Biochemist: The target is a DUF1292 domain-containing protein from Paenibacillaceae: MILLVEILEASMVYSKEDGHVGKVAFAVENHKQPYEIMLFSKKGKEWSYSLNFLNEPGGEEDIEAVEELLEDDDIYDQLIEAAKSKLQKEA

The starting binder is a nanobody, numbered sequentially rather than by an antibody scheme: QLQLVESGGGLVQAGGSLRLSCTASGSAYMMGWFRQGPGKEREFVAVIIVDDGDTYYVDSVKGRFTISRDNAKNTLYLQMNSLKSEDTAVYYCAAHPSSKHGSFRYWGKGTRVTVSS

A model of the two together, with the target as the first chain:
């Protein structure tokens, strides 16, 4: 468990044609507002992501700080696994 | 820096189609579309990974929307078919220029799509 990040909500959908699309809402310690990360992977091995503020736009420096946190594989994998634990097959 | 200019929004009847365009001033690793409906949070619609052409969509638009890109023109498209009233939103083009993990750093100002019944 990583204390810097708190998972608020998570989901993931997979289909053979579309690959994996995941979404995690999370809070970061000492940050003003929560974030949403979208996670994309065809085969579940390599992931691309889109990071945004969950609700209202905030400062770019906060996004950059979270991107630096995601360079830590433990934090990054925590978000990916949270989404994968909610995996729904092709809707 | 990278500039994104959307166009193609407008008023359309339910069941109709629109094609949105987004011209980028430079290269990007990922490009995508997001939308924000009245009184709603901004949501992901579609993304394309430029190098390999892989595309990803939110469930609510699968089979109706197609994201594509013209590499020669640095132009991203969103073909929207079978439009529904819930597709009414401001649509934003977004880009991530880095060749590895990251967030969309560059955003257009948006183009409005209104779907009437």
């Amino acid at each position: 468990m990583i204390l810097l990040v708190e998972i608020l909500e998570a989901s993931m959908v997979y289909s053979k044609e579309d690959g994996h699309v995941g979404k995690v809402a999370f809070a970061v310690e000492n940050h003003k507002q929560p974030y949403e990360i979208m996670l994309f992977s065809k085969k579940g091995k390599e992931w691309s992501y889109s990071l945004n503020f969950l609700n209202e736009p905030g400062g770019e420096e906060d996004i950059e700080a979270v991107e630096e946190l995601l360079e830590d594989d433990d934090i990054y994998d925590q978000l990916i696994e949270a989404a994968k634990s909610k995996l729904q097959k092709e809707a | 820096q990278l500039q994104l200019v959307e166009s193609g929004g407008g008023l359309v009847q339910a069941g109709g189609s629109l094609r949105l365009s987004c011209t980028a001033s430079g290269s990007a690793y990922m490009m995508g579309w997001f939308r924000q409906g009245p009184g709603k949070e901004r949501e992901f619609v579609a993304v394309i990974i430029v190098d390999d052409g892989d595309t990803y969509y939110v469930d609510s638009v699968k089979g109706r929307f197609t994201i594509s890109r013209d590499n020669a023109k640095n132009t991203l498209y969103l073909q929207m078919n079978s439009l529904k009233s819930e597709d009414t939103a401001v649509y934003y083009c977004a880009a991530h220029p880095s060749s590895k993990h990251g967030s969309f750093r560059y955003w257009g100002k948006g183009t409005r799509v209104t779907v009437s019944s």

Where does it sit?

Structural biologist: All structures and binding effects here are computed, not measured. The nanobody covers a sheet and an adjoining acidic helix. Its Phe44, Val47 and Tyr56 gather around target Phe40, while its CDR3 loop follows the target strand around Ser50 and reaches the helix's Glu60, Glu64 and Glu67.

Biochemist: What does G102A in the binder's CDR3 do?

Structural biologist: Predicted binding is essentially unchanged. Glycine only grazes target Tyr49, Ser50 and Glu67. Alanine rests against Tyr49, but binder Ser103 loses contact with target Leu51, perhaps an even trade. The starting design remains the current lead.

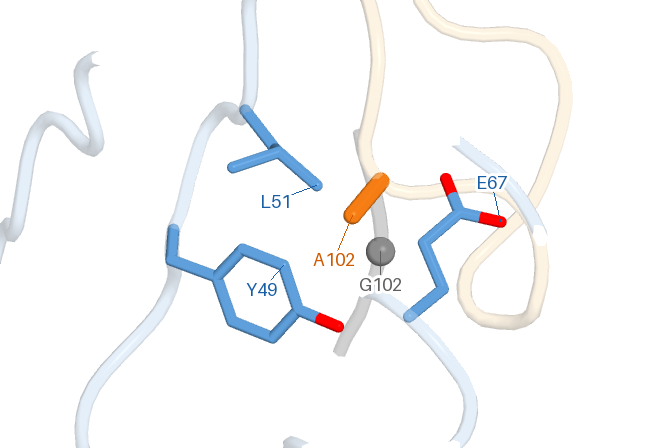
G102A beside target Tyr49, Leu51 and Glu67, with the old residue gray, the new one orange and target residues blue. Each close-up shows one of several predicted models, with close polar atoms joined by dashes; only those that persist from model to model count as bonds in the text.

Biochemist: And S103K, next door?

Structural biologist: It comes out far behind in the prediction. Serine touches target Leu51 and hydrogen-bonds to Glu67 through both backbone and side chain. Lysine might seem suited to an acidic helix, but the mutant has no reliable placement, so opposite charge alone is apparently insufficient.

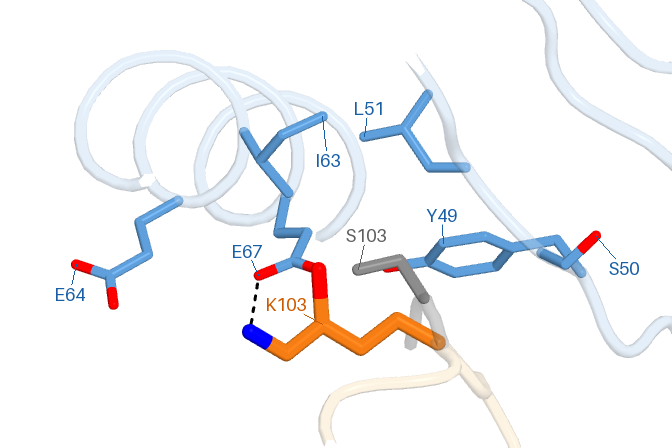
S103K near target Leu51, Ile63, Glu64 and Glu67.

Biochemist: How about F104N?

Structural biologist: Predicted binding is much weaker. Phenylalanine lies over target Ser50, and with asparagine the model finds no convincing complex. A small polar amide probably cannot cover the strand as the ring does.

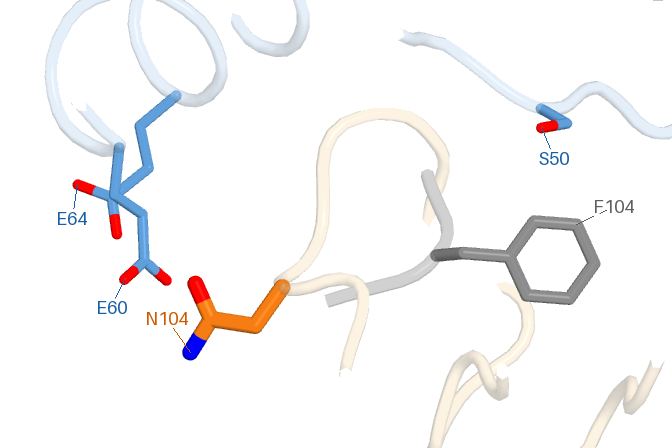
F104N laid onto the earlier pose, with target Ser50, Glu60 and Glu64.

Biochemist: What about D54G/S103V/F104Y?

Structural biologist: That is computed to be strongly unfavorable. The original residues meet target Lys42, Leu51 with Glu67, and Ser50, respectively. The mutant's position is uncertain, and no single replacement can be blamed.

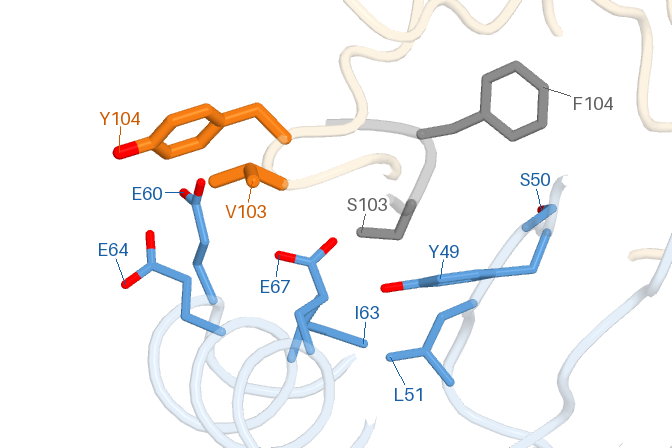
S103V and F104Y laid onto the earlier pose, near target Ser50, Leu51 and Glu67.

Biochemist: And Y56H, at the end of CDR2?

Structural biologist: It is far less likely to bind, by the model. Tyrosine nestles against target Val21, Phe40, Ser41 and Lys42 and hydrogen-bonds to the Lys42 backbone. Histidine yields no dependable arrangement; its smaller, more polar ring may fill that patch poorly.

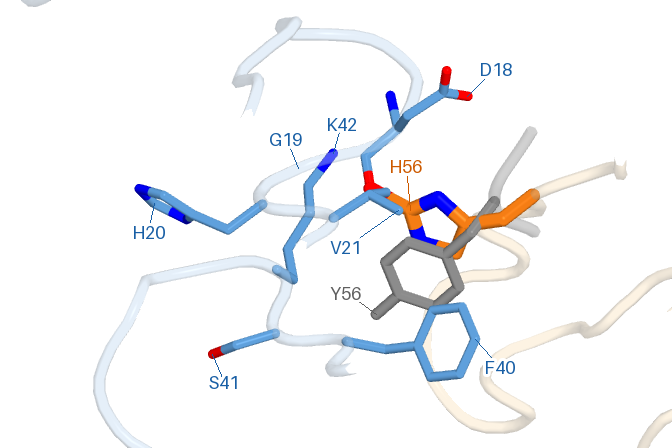
Y56H among target Val21, Phe40, Ser41 and Lys42.

Biochemist: What happens with V47L?

Structural biologist: The prediction puts it far behind. Valine sits against target Phe40, and the leucine mutant cannot be placed with confidence. Both are hydrophobic, so length or branching may be what matters.

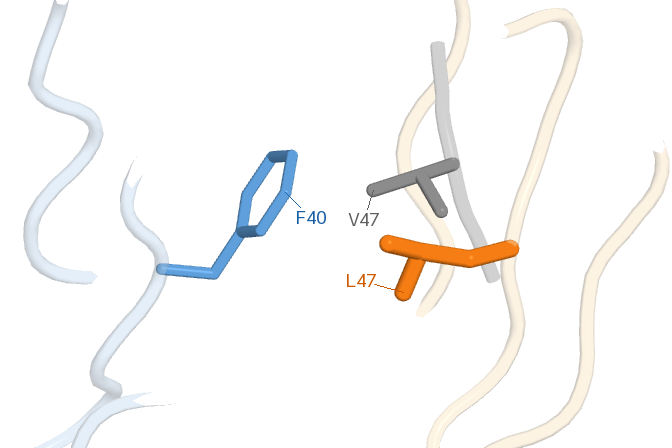
V47L next to target Phe40.

Biochemist: And Y56H/F104S/R105Y?

Structural biologist: Predicted binding is again much weaker. Besides replacing the rings over target Phe40 and Ser50, it removes the arginine that forms salt bridges with Glu60, Glu64 and Glu67. No credible complex emerges, but Y56H alone has that effect, so the arginine's worth is unresolved.

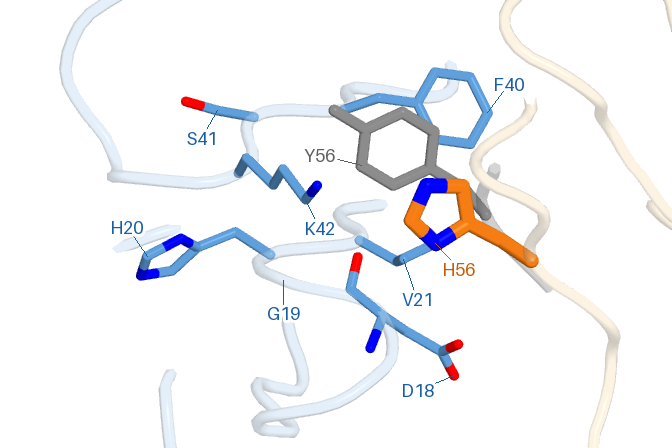
Y56H from the combined mutant, with target Val21, Phe40 and Lys42.

Biochemist: What does H101D do in CDR3?

Structural biologist: It is computed to be favorable and becomes the current lead. Histidine leans on target Tyr49 and Tyr76, whereas aspartate keeps only Tyr49. These contacts do not explain the gain.

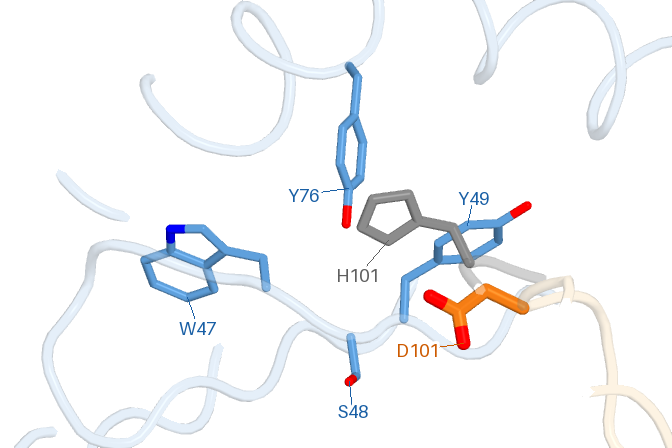
H101D near target Trp47, Ser48, Tyr49 and Tyr76.

Biochemist: With Asp101 in place, what about F104W?

Structural biologist: That mutant is much less likely to bind, by the model. Phenylalanine covers target Ser50, while tryptophan leaves the docking unresolved. Keeping an aromatic ring is evidently not enough in this version of the loop.

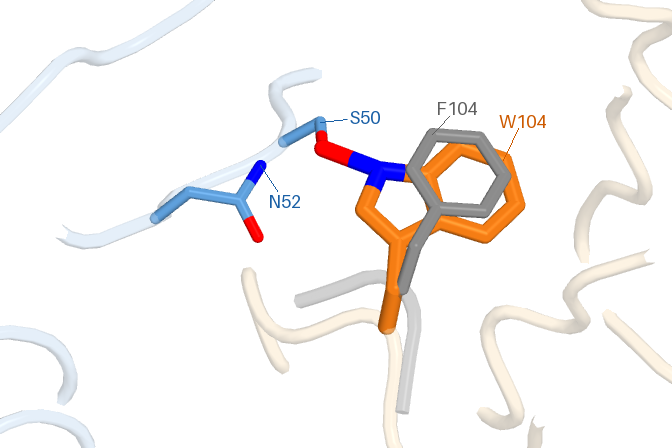
F104W beside target Ser50 and Asn52.

Biochemist: And G102P?

Structural biologist: It falls far behind in the prediction. In the current lead, Gly102 makes a backbone-to-backbone hydrogen bond with target Leu51. Proline restricts the backbone and may not suit these loop neighbors, though there is no trustworthy structure to check.

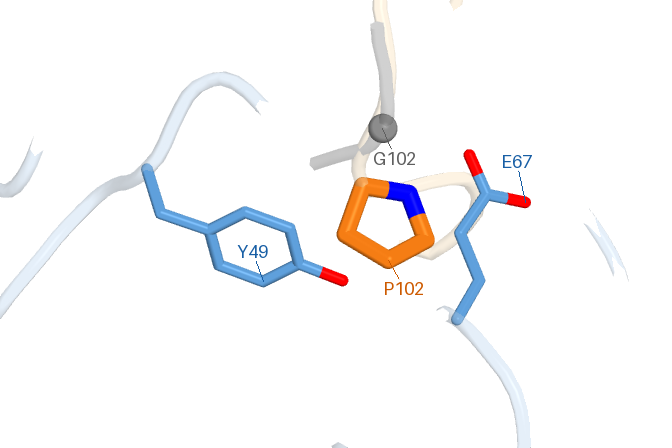
G102P near target Tyr49 and Glu67.

Biochemist: What about G102P/S103Y/F104W?

Structural biologist: Predicted binding is much stronger, making this the current lead. Pro102 keeps the backbone bond to target Leu51 and adds contact with Tyr49, Ser50, Leu51 and Glu67. Tyr103 retains serine's backbone bond to target Glu67 while reaching Asn52, Phe53 and Ile63. Tryptophan at binder position 104 covers target Ser50 and Asn52, hydrogen-bonds to Ser50, and pairs its backbone with Leu51. All this apparently outweighs binder Asp101 now lying near the like-charged target Glu67.

G102P and F104W are each strongly unfavorable alone, so the replacements seem to cooperate, perhaps through a loop shape that presents both large rings. None can take sole credit.

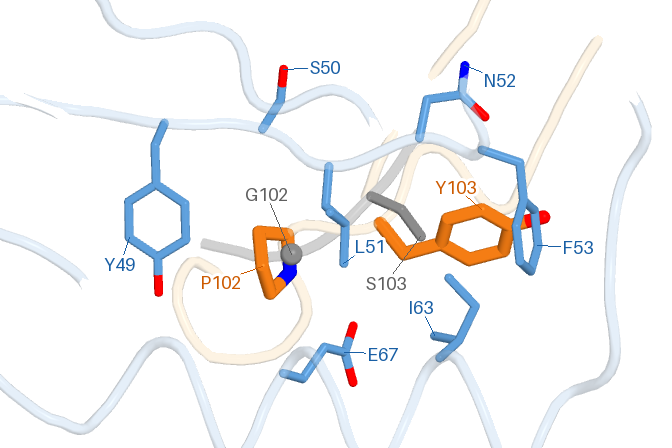
S103Y and G102P along target Tyr49 to Phe53, with Ile63 and Glu67.

Biochemist: How does Y56E fare on that background?

Structural biologist: It is computed to be very unfavorable. The tyrosine spanning target Val21, Phe40 and Lys42 is gone, and no clear binding mode remains. Glutamate could in principle pair with Lys42, but this patch seems to need the ring.

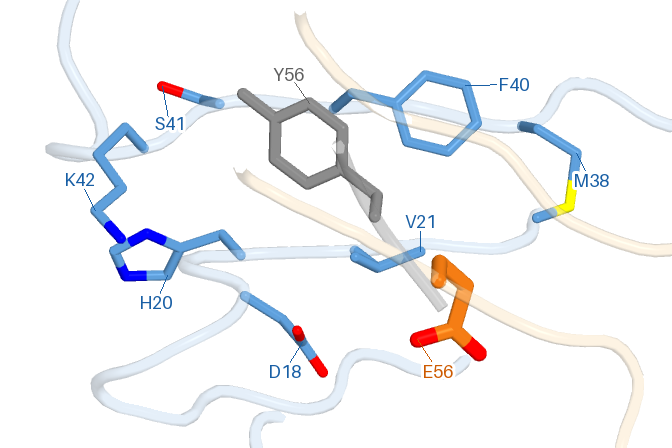
Y56E near target Asp18, Val21, Phe40 and Lys42.

Biochemist: And H96A, early in CDR3?

Structural biologist: It comes out ahead in the prediction and is carried forward. Histidine only brushes target Tyr49 and Ser50, and alanine makes no lasting contact. Binder Asp101 now touches target Glu67, while hydrogen bonds from binder Tyr29 to target Ser48 and from the Tyr103 backbone to Glu67 disappear. A smaller residue might let the loop settle, but the contacts give no clear reason.

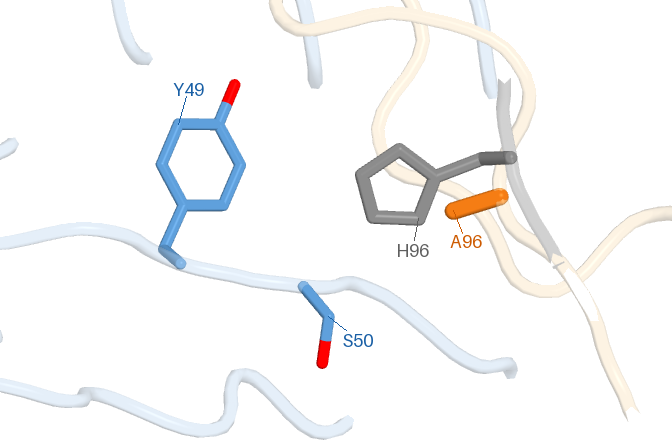
H96A beside target Tyr49 and Ser50.

Biochemist: What does Y29R/Y56F/Y103I do?

Structural biologist: Predicted binding is far weaker. Tyr29 skims target Ser48 and Tyr49, and arginine finds no steady partner. Phe56 preserves the ring contacts but lacks the hydroxyl to bond with the target Lys42 backbone. Ile103 meets target Ile63 and Glu67, giving up tyrosine's Leu51, Asn52 and Phe53. Binder Met30 and Asp101 also let go of target Phe40 and Glu67, respectively. Any of these losses could contribute.

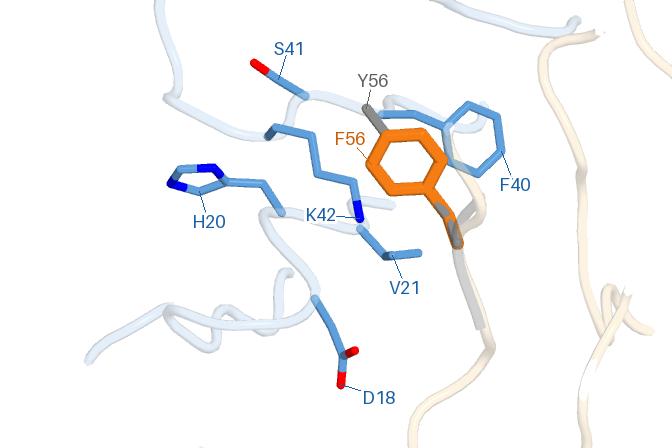
Y56F among target Val21, Phe40, Ser41 and Lys42.

Biochemist: And Y56D/Y103H/R105N?

Structural biologist: By the model, it is far less likely to bind. It replaces the tyrosines over target Phe40 and Phe53 with smaller, more polar residues and removes the salt bridge to Glu60. The resulting complex is too uncertain to read, and the effects cannot be separated.

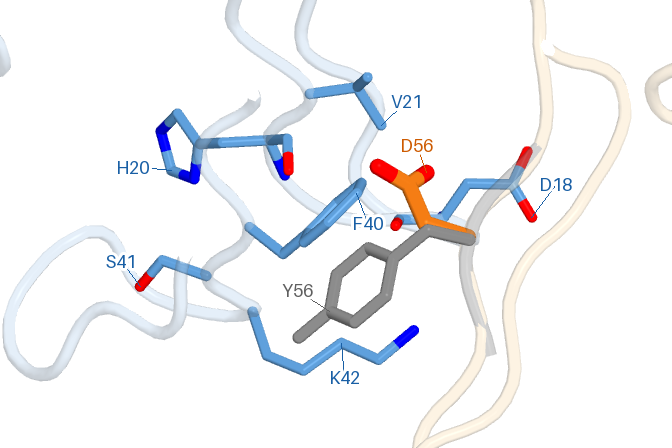
Y56D laid onto the earlier pose, with target Val21, Phe40 and Lys42.

Biochemist: How about D101Y/Y103S/W104F?

Structural biologist: The prediction leaves it far behind. Tyr101 removes the like-charge pairing with target Glu67 but holds on to nothing. Ser103 hydrogen-bonds to that glutamate in place of tyrosine's broad coverage, and Phe104 stays over target Ser50 without tryptophan's hydrogen bonds or its Asn52 contact. Target Glu67 gains a salt bridge from binder Arg105 and loses binder Pro102. The new polar links seem a poor substitute for the large rings.

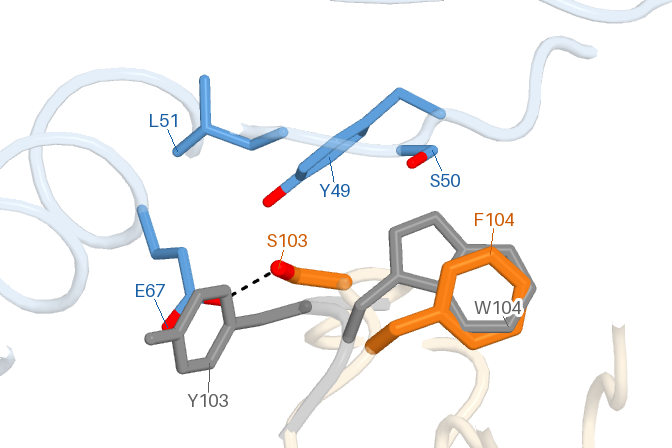
Y103S and W104F, with the old binder laid onto the new pose, near target Ser50, Leu51 and Glu67.

Biochemist: And K100V?

Structural biologist: It comes out about level in the prediction and is not kept. Lysine and valine both merely graze target Glu67, suggesting a peripheral position, although binder Tyr103 loses touch with target Leu51.

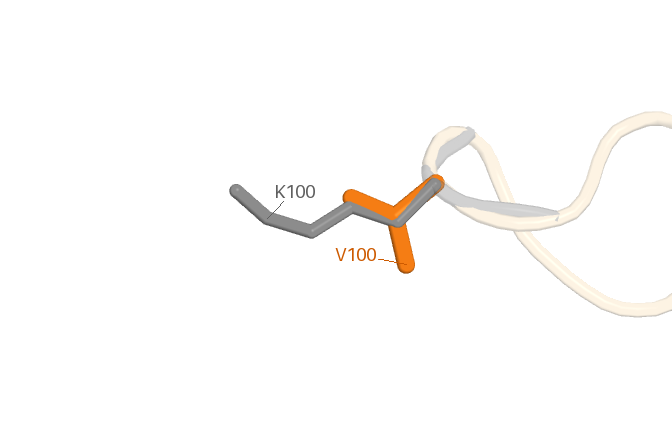
K100V, with no target residue close enough to draw.

Biochemist: Which design is best overall?

Structural biologist: The one carrying H96A/H101D/G102P/S103Y/F104W, with a confidently modelled interface and much stronger predicted binding than the start: QLQLVESGGGLVQAGGSLRLSCTASGSAYMMGWFRQGPGKEREFVAVIIVDDGDTYYVDSVKGRFTISRDNAKNTLYLQMNSLKSEDTAVYYCAAAPSSKDPYWRYWGKGTRVTVSS

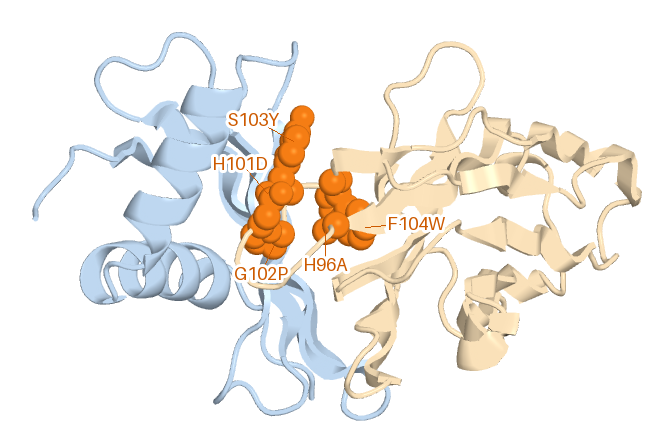
The final complex, with the target pale blue, the binder pale orange and side chains that differ from the start as orange spheres.

Biochemist: So what does this target want from a binder?

Structural biologist: The predictions favor two anchors. Around target Phe40, they favor compact Val47 and Tyr56, which offers both a ring and a hydrogen bond, with binder Met30 and Phe44 alongside. Along target Tyr49 to Phe53, they favor Pro102, Tyr103 and Trp104 as a set, combining backbone pairing with broad aromatic coverage. Alanine at binder position 96 and aspartate at 101 help for less obvious reasons. Binder Lys62 and Arg105 form salt bridges with target Asp18 and Glu60, though neither is tested alone.

The predictions argue against histidine or an acid at 56, leucine at 47, lysine at 103, a small polar residue at 104, and introducing Pro102 or Trp104 on its own.